Mutating a nanobody against a Prevent-host-death protein

The target is the Prevent-host-death protein from a Gemmatimonadota bacterium: MAIRWASDRMNQLERAALERKRVVVERRGAEFVVVALAVRAGARGDVLVGRLPMTGEAMEFALAELDAVSILD

The starting nanobody, numbered sequentially along its chain, is: QVQLQESGGGLVQPGGSLRLSCAASGDTSGIRNVGWYRQAPGHQRELVAVKLAGGGTDYTESVKGRFTISRDNARKMVYLQMNSLKPEDTAVYYCNARRRRSRYDPFNYYDYWGQGTQVTVSS

The two are predicted to dock like this:
């Protein structure tokens, strides 16, 4: 199964990062709640940069690897 | 289809506690995360707490350490324990549940909302 990242979805995620919204991402069956920080180009496509609220640890999520995204607004 | 029913709101003095309950009915299979939101008059709805299917939780900063979300899947219940309540917590509190609708669009999900329960914190 493949997720399609249309430009309006990319814009929604970028706006969430500008506003420092929390997002839930699902990657390979695992769920993460992160504060969205940025959407950036990476070597293998765009990535979401987020910070774990509990630890402050930064994480990167390749958009192509995500199964779902939910912006908590 | 999922139906959500909140209860447990009321009037409480500052420093008091309340436990909100949210009963889910209908087809709850596939619910990924549940949450509590609140809306004060003249304000936009805001996230209070979220709980993921895998157990992870998060809270908005103003309630961290005071509020606890929990979920009982067997009873189809979601709870919000609210301690050390402040006048700023006065709002209608809404239970929320989210389920993915489609695996092809990452934002394509169903939102389910309760009707809300009023919490008033007043001296």
């Amino acid at each position: 199964m493949a997720i399609r990242w249309a430009s309006d979805r990319m814009n929604q995620l970028e706006r969430a990062a500008l506003e420092r919204k929390r997002v839930v991402v699902e990657r390979r069956g695992a769920e993460f709640v992160v504060v969205a920080l940025a959407v950036r180009a990476g070597a293998r496509g765009d990535v979401l940069v987020g910070r774990l609220p509990m630890t402050g640890e930064a994480m990167e999520f390749a958009l192509a690897e995500l199964d779902a995204v939910s912006i908590l607004d | 289809q999922v139906q959500l029913q909140e209860s447990g709101g009321g009037l409480v003095q500052p420093g008091g506690s309340l436990r909100l309950s949210c009963a889910a009915s209908g087809d709850t299979s596939g619910i990924r995360n549940v949450g509590w939101y609140r809306q004060a008059p003249g304000h936009q709805r805001e996230l209070v707490a979220v709980k993921l299917a895998g157990g992870g939780t998060d809270y908005t900063e103003s309630v961290k350490g005071r509020f606890t979300i929990s979920r009982d899947n067997a009873r189809k219940m979601v709870y919000l324990q609210m301690n050390s309540l402040k006048p700023e917590d006065t709002a209608v509190y809404y239970c929320n549940a989210r389920r993915r609708r489609s695996r092809y669009d990452p934002f394509n999900y169903y939102d389910y909302w309760g009707q809300g329960t009023q919490v008033t914190v007043s001296s």

Every structure and binding outcome here is a computed prediction, and none has been measured.

1. We begin with A53M and F107W, whose predicted binding is about equal to that of the reference, our best design so far and for now the starting nanobody. The binder's residue 53 hydrogen-bonds to target Glu31 through its backbone, which methionine does just as alanine did. In CDR3, Trp107 keeps phenylalanine's contacts with target Trp5, Arg9, Val69 and Ile71 and adds Gln12. Other contacts come and go, and neither mutation is kept.

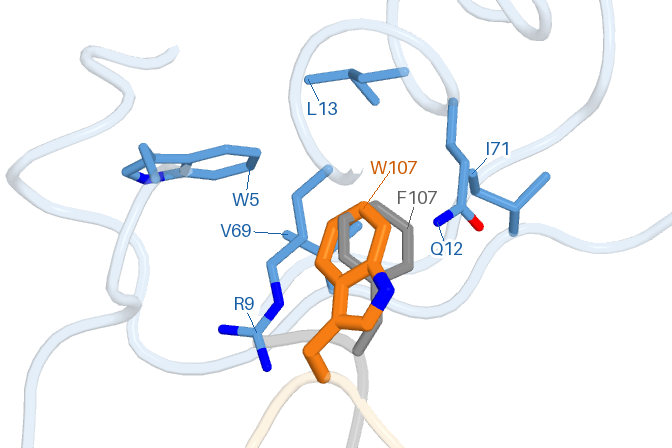
F107W near target Trp5, Arg9, Gln12, Val69 and Ile71, with the old side chain gray, the new one orange and target residues blue. In every panel, a dashed line is a polar contact in that particular model; the description keeps to bonds found in a majority of the models.

2. If we make R32Y and P106Y, binding is predicted to suffer. In the reference, binder Arg32 forms salt bridges with target Glu26 and Glu31, while binder Pro106 rests against target Ile3, Trp5 and Ala68 and pairs its backbone with Val69. The variant cannot be placed reliably. Lost charge or added bulk could be responsible, and this round cannot separate them.

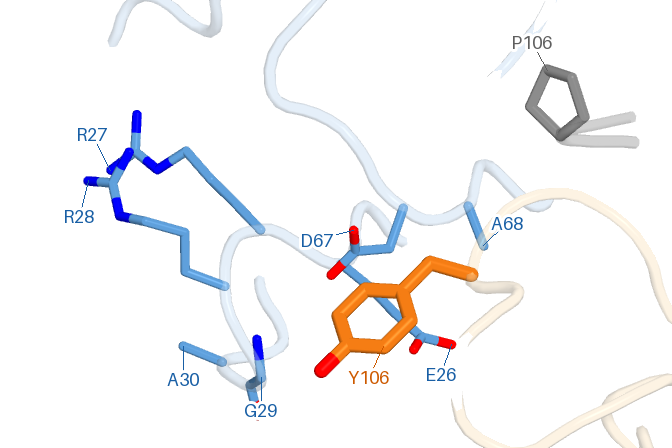
P106Y, laid onto the earlier pose, near target Glu26, Arg27, Asp67 and Ala68.

3. There is reason to expect that Y104R leaves binding about where it is. Like tyrosine, the binder's new arginine lies against target Met1 and makes a backbone hydrogen bond with Arg4. With the same contacts on offer from either residue, the reference stays.

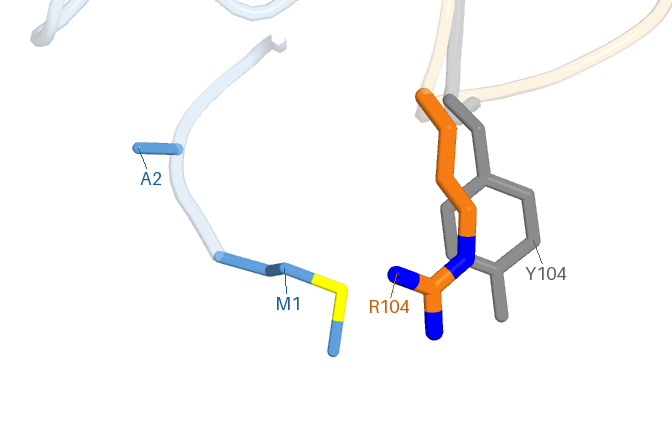
Y104R beside target Met1 and Ala2.

4. For F107Y, the predicted effect on binding is roughly nil. Binder Tyr107 still meets target Trp5, Arg9 and Val69, but no longer Ile71. Its neighbor Asn108 gains a hydrogen bond to target Arg9, while the binder's Arg100 and Tyr104 lose theirs to the target backbone. Taken with the first round, this suggests that the site accepts different aromatic rings. We keep phenylalanine.

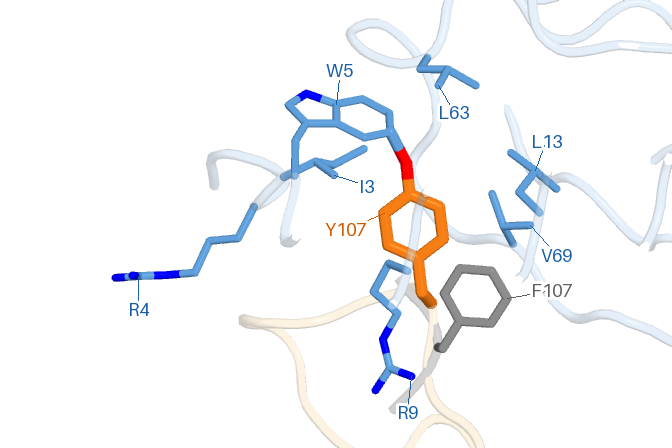
F107Y among target Ile3, Trp5, Arg9, Leu13 and Val69.

5. D58Y with R103D versus the reference: stronger predicted binding. In CDR2, Tyr58 replaces aspartate's salt bridge to target Arg22 with a hydrogen bond, and presents a broad ring to Arg22, Val33 and Pro53. In CDR3, Asp103 only grazes target Met1, which arginine lay against. The binder also gains hydrogen bonds from Tyr37 to the backbone of target Leu72 and from Thr60 to target Arg22. We cannot credit either mutation alone, and both enter the new reference.

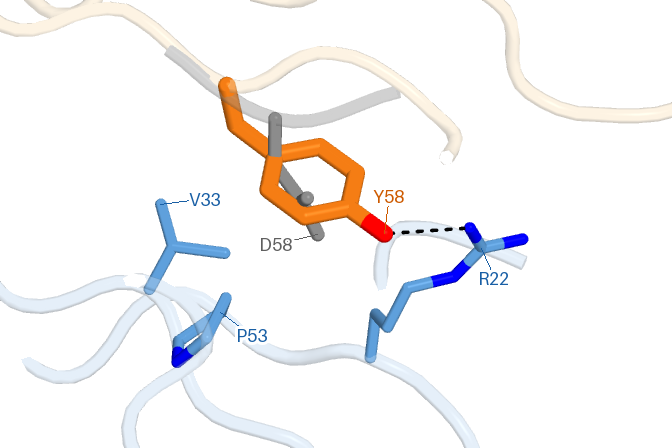
D58Y with target Arg22, Val33 and Pro53.

6. Let's talk about V50R, which is predicted to hurt binding badly. The binder's Val50, in CDR2, makes a hydrophobic contact with target Leu72. With arginine there, no dependable arrangement of the complex emerges. A long, charged side chain probably fits poorly where a small, greasy one meets a leucine, so valine stays.

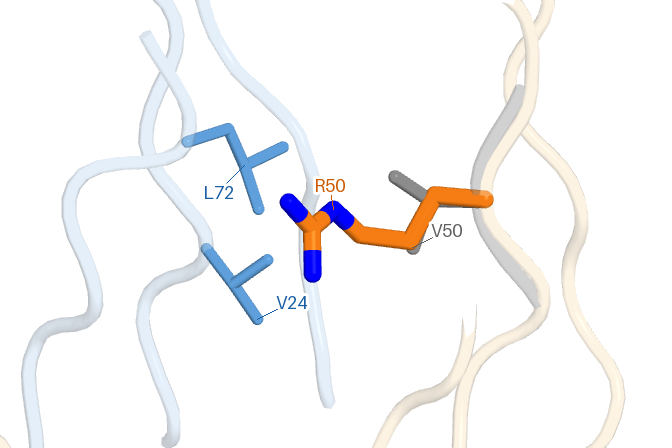
V50R, laid onto the earlier pose, near target Val24 and Leu72.

7. With L52R, the predicted interface is far worse than that of the reference. Binder Leu52, also in CDR2, sits against target Val24, Glu31 and Val33, all on strands. Arginine might seem a good partner for that glutamate, but the model finds no convincing way to seat the variant. The patch between the valines probably needs a close nonpolar fit.

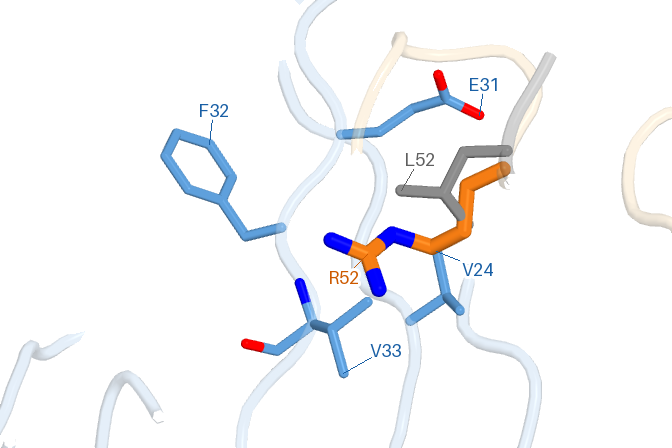
L52R, laid onto the earlier pose, near target Val24, Glu31, Phe32 and Val33.

8. If we make D105R, binding will probably be compromised. The binder's Asp105 lies against target Arg9, on a helix, and forms a salt bridge with it. Arginine merely brushes Arg9 and Ile3, and the binder's Thr60, Arg100 and residue 104 each give up a hydrogen bond. The likely cause is that attraction has become repulsion, loosening the loop. Aspartate stays.

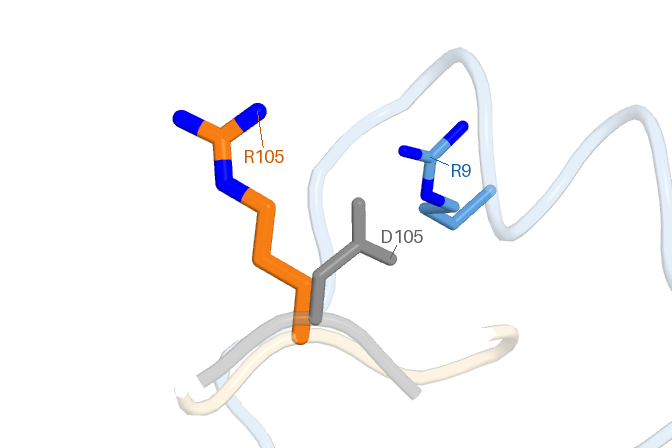
D105R beside target Arg9.

9. There is reason to expect that L52I makes binding much weaker. Where the binder's leucine fits against target Val24, Glu31 and Val33, isoleucine leaves the whole pose uncertain. These side chains are equal in size and similarly hydrophobic, but isoleucine branches nearer the backbone. Since arginine also fares poorly here, we can infer that the site depends on leucine's particular shape.

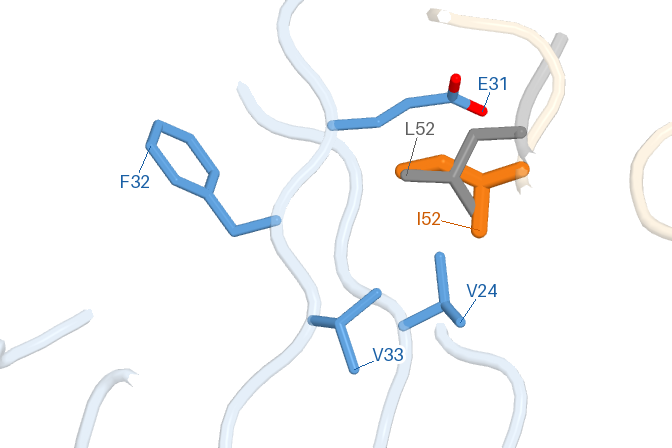
L52I near target Val24, Glu31, Phe32 and Val33.

10. For Y109F, the computed effect on binding is negligible. Removing the hydroxyl from this CDR3 residue costs its hydrogen bond to target Glu26, but the ring still rests on target Ala68 and Ser70. That hydrogen bond therefore seems dispensable in this design. With nothing gained, we keep tyrosine.

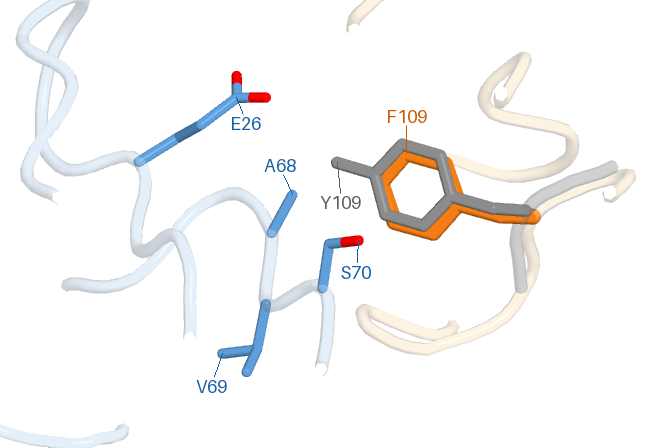
Y109F with target Glu26, Ala68, Val69 and Ser70.

11. Y58L versus the reference: far weaker predicted binding. Binder Tyr58 hydrogen-bonds to target Arg22 while covering Val33 and Pro53, and the leucine variant has no trustworthy pose. Both the original aspartate and tyrosine offer an oxygen to Arg22. Leucine has none in its side chain, which may be why hydrophobic bulk is not enough.

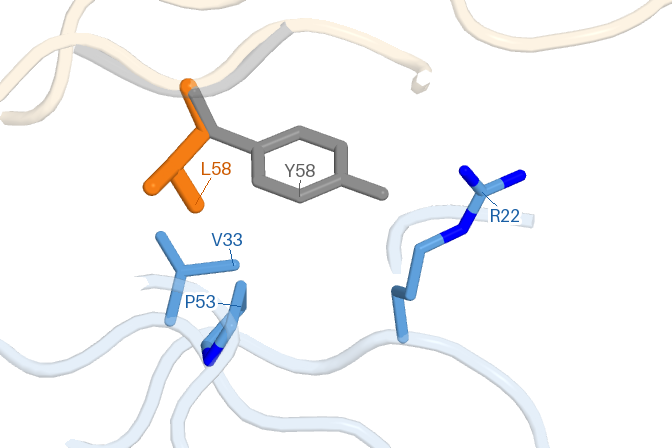
Y58L, laid onto the earlier pose, near target Arg22, Val33 and Pro53.

12. Let's talk about R100I with P106V, a pair predicted to hurt binding severely. Binder Arg100 hydrogen-bonds to the backbone of target Asp67 and touches Ala68, while binder Pro106 sits against target Ile3 and Trp5 and pairs its backbone with Val69. The variant's placement is too uncertain to read new contacts. Isoleucine cannot supply arginine's hydrogen bond, and valine lacks proline's rigidity, so either could unsettle CDR3. Neither is kept.

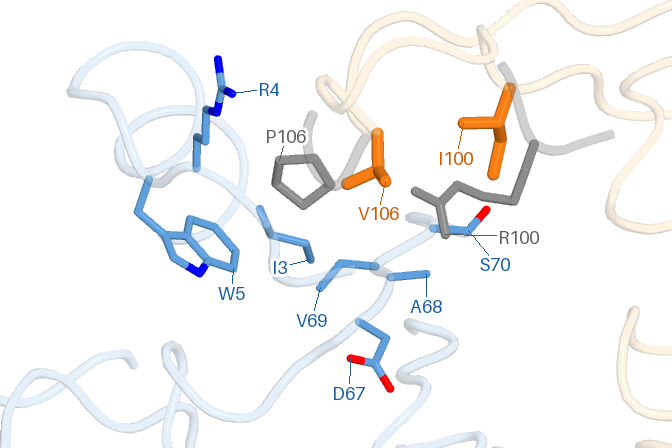
P106V and R100I near target Ile3, Trp5, Asp67, Ala68 and Val69.

13. With Y104R, now made alongside Tyr58 and Asp103, the predicted interface is better than that of the reference. Binder Arg104 retains tyrosine's contacts with target Met1 and Arg4 and adds a hydrogen bond to the backbone of Ala2, despite lying near Arg4's like charge. Binder Asn108 also engages target Asp67 and Ala68. Why does this differ from round 3? Perhaps having aspartate instead of arginine next door at 103 makes a positive charge more welcome. This becomes the reference.

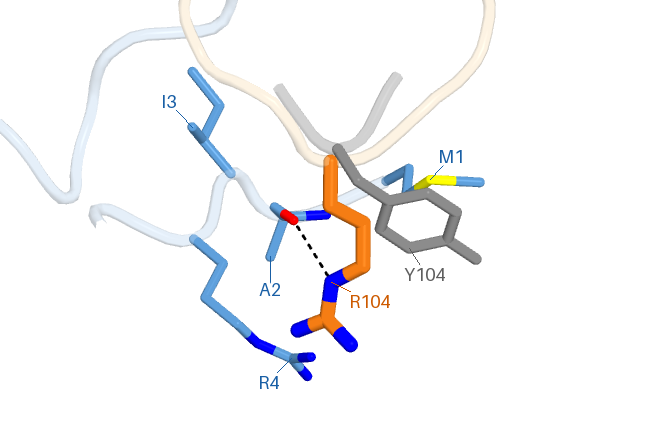
Y104R with target Met1, Ala2, Ile3 and Arg4.

14. If we make Y58R, binding is expected to be badly compromised. The binder loses the ring that meets target Arg22, Val33 and Pro53, and the model cannot settle on a pose. Arginine would face another arginine and, like leucine, has no side-chain oxygen to accept its hydrogen bond. That probably explains why both fare poorly, and tyrosine stays.

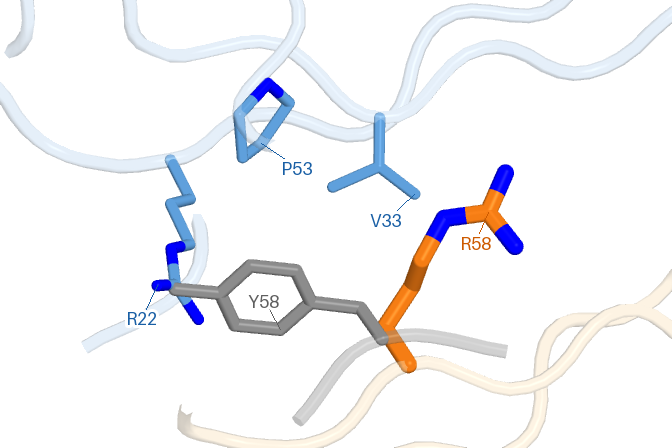
Y58R near target Arg22, Val33 and Pro53.

15. There is reason to expect that N33I makes binding much stronger. In CDR1, asparagine hardly reaches target Val24, whereas isoleucine packs against it. Binder Leu52 regains contact with target Phe32, and binder Arg98 adds a hydrogen bond to the backbone of target Leu72. Extending the hydrophobic patch apparently outweighs the loss of the salt bridge from binder Arg32 to target Glu26 and the hydrogen bond from binder Ala53 to target Glu31. We carry Ile33 forward.

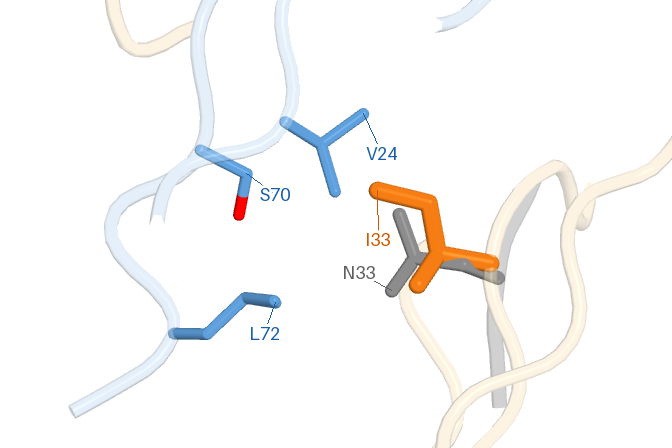
N33I with target Val24, Ser70 and Leu72.

16. For T57P, the predicted effect on binding is about neutral. Neither threonine nor proline at this CDR2 position keeps a steady contact with the target. Binder Ala53 and Gly54 gain backbone hydrogen bonds to target Glu31, while binder Arg98 loses its bond to target Leu72. These shifts seem to balance, and the reference stays.

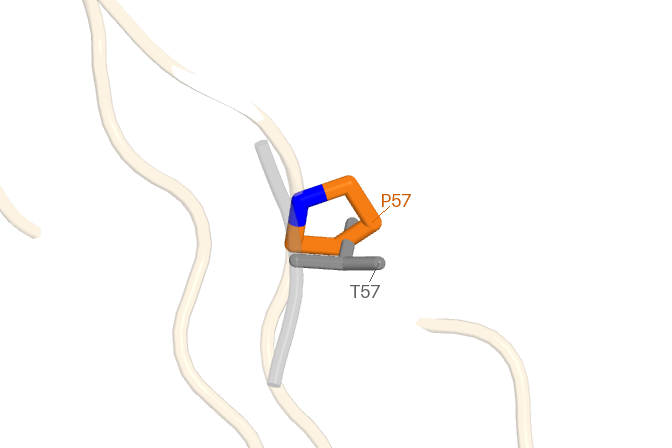
T57P, with no target residue close enough to be drawn.

The best design is the one from round 15, carrying N33I, D58Y, R103D and Y104R. It is predicted to bind far better than the starting nanobody, and its modelled interface is confident.

Its sequence is: QVQLQESGGGLVQPGGSLRLSCAASGDTSGIRIVGWYRQAPGHQRELVAVKLAGGGTYYTESVKGRFTISRDNARKMVYLQMNSLKPEDTAVYYCNARRRRSDRDPFNYYDYWGQGTQVTVSS

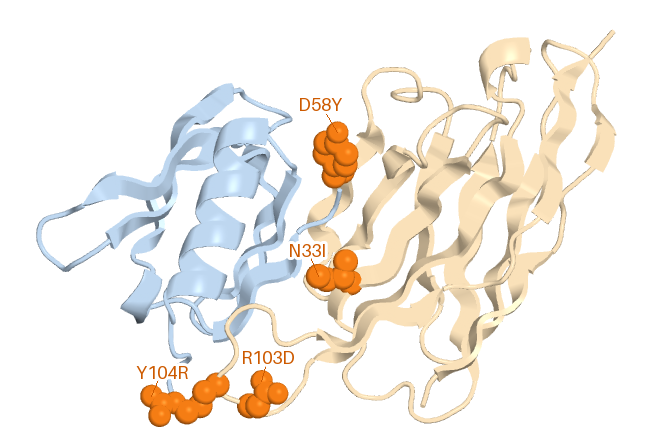
The final complex, with the target pale blue, the binder pale orange and side chains that differ from the start as orange spheres.

So what does this target want? The predictions favor well-fitted hydrophobic side chains against its Val24, Val33 and Leu72, supplied by binder Ile33, Val50 and Leu52. They favor an oxygen-bearing partner for target Arg22 at binder position 58, with tyrosine in the best design, and an acidic residue at 105 facing target Arg9.

Along CDR3, they favor an aromatic ring at 107 against target Trp5 and Val69, and arginine at 104 in the design that has Tyr58 and Asp103. The ring at 109 can do without its hydroxyl. Binder Arg98 holds the target's Ser70 to Leu72 stretch, though it is never mutated. Binder Arg32, Arg100 and Pro106 also look worth keeping, although they are changed only in pairs.

The predictions argue against arginine at binder positions 50, 52, 58 and 105, against leucine at 58, and against even so modest a change as isoleucine at 52.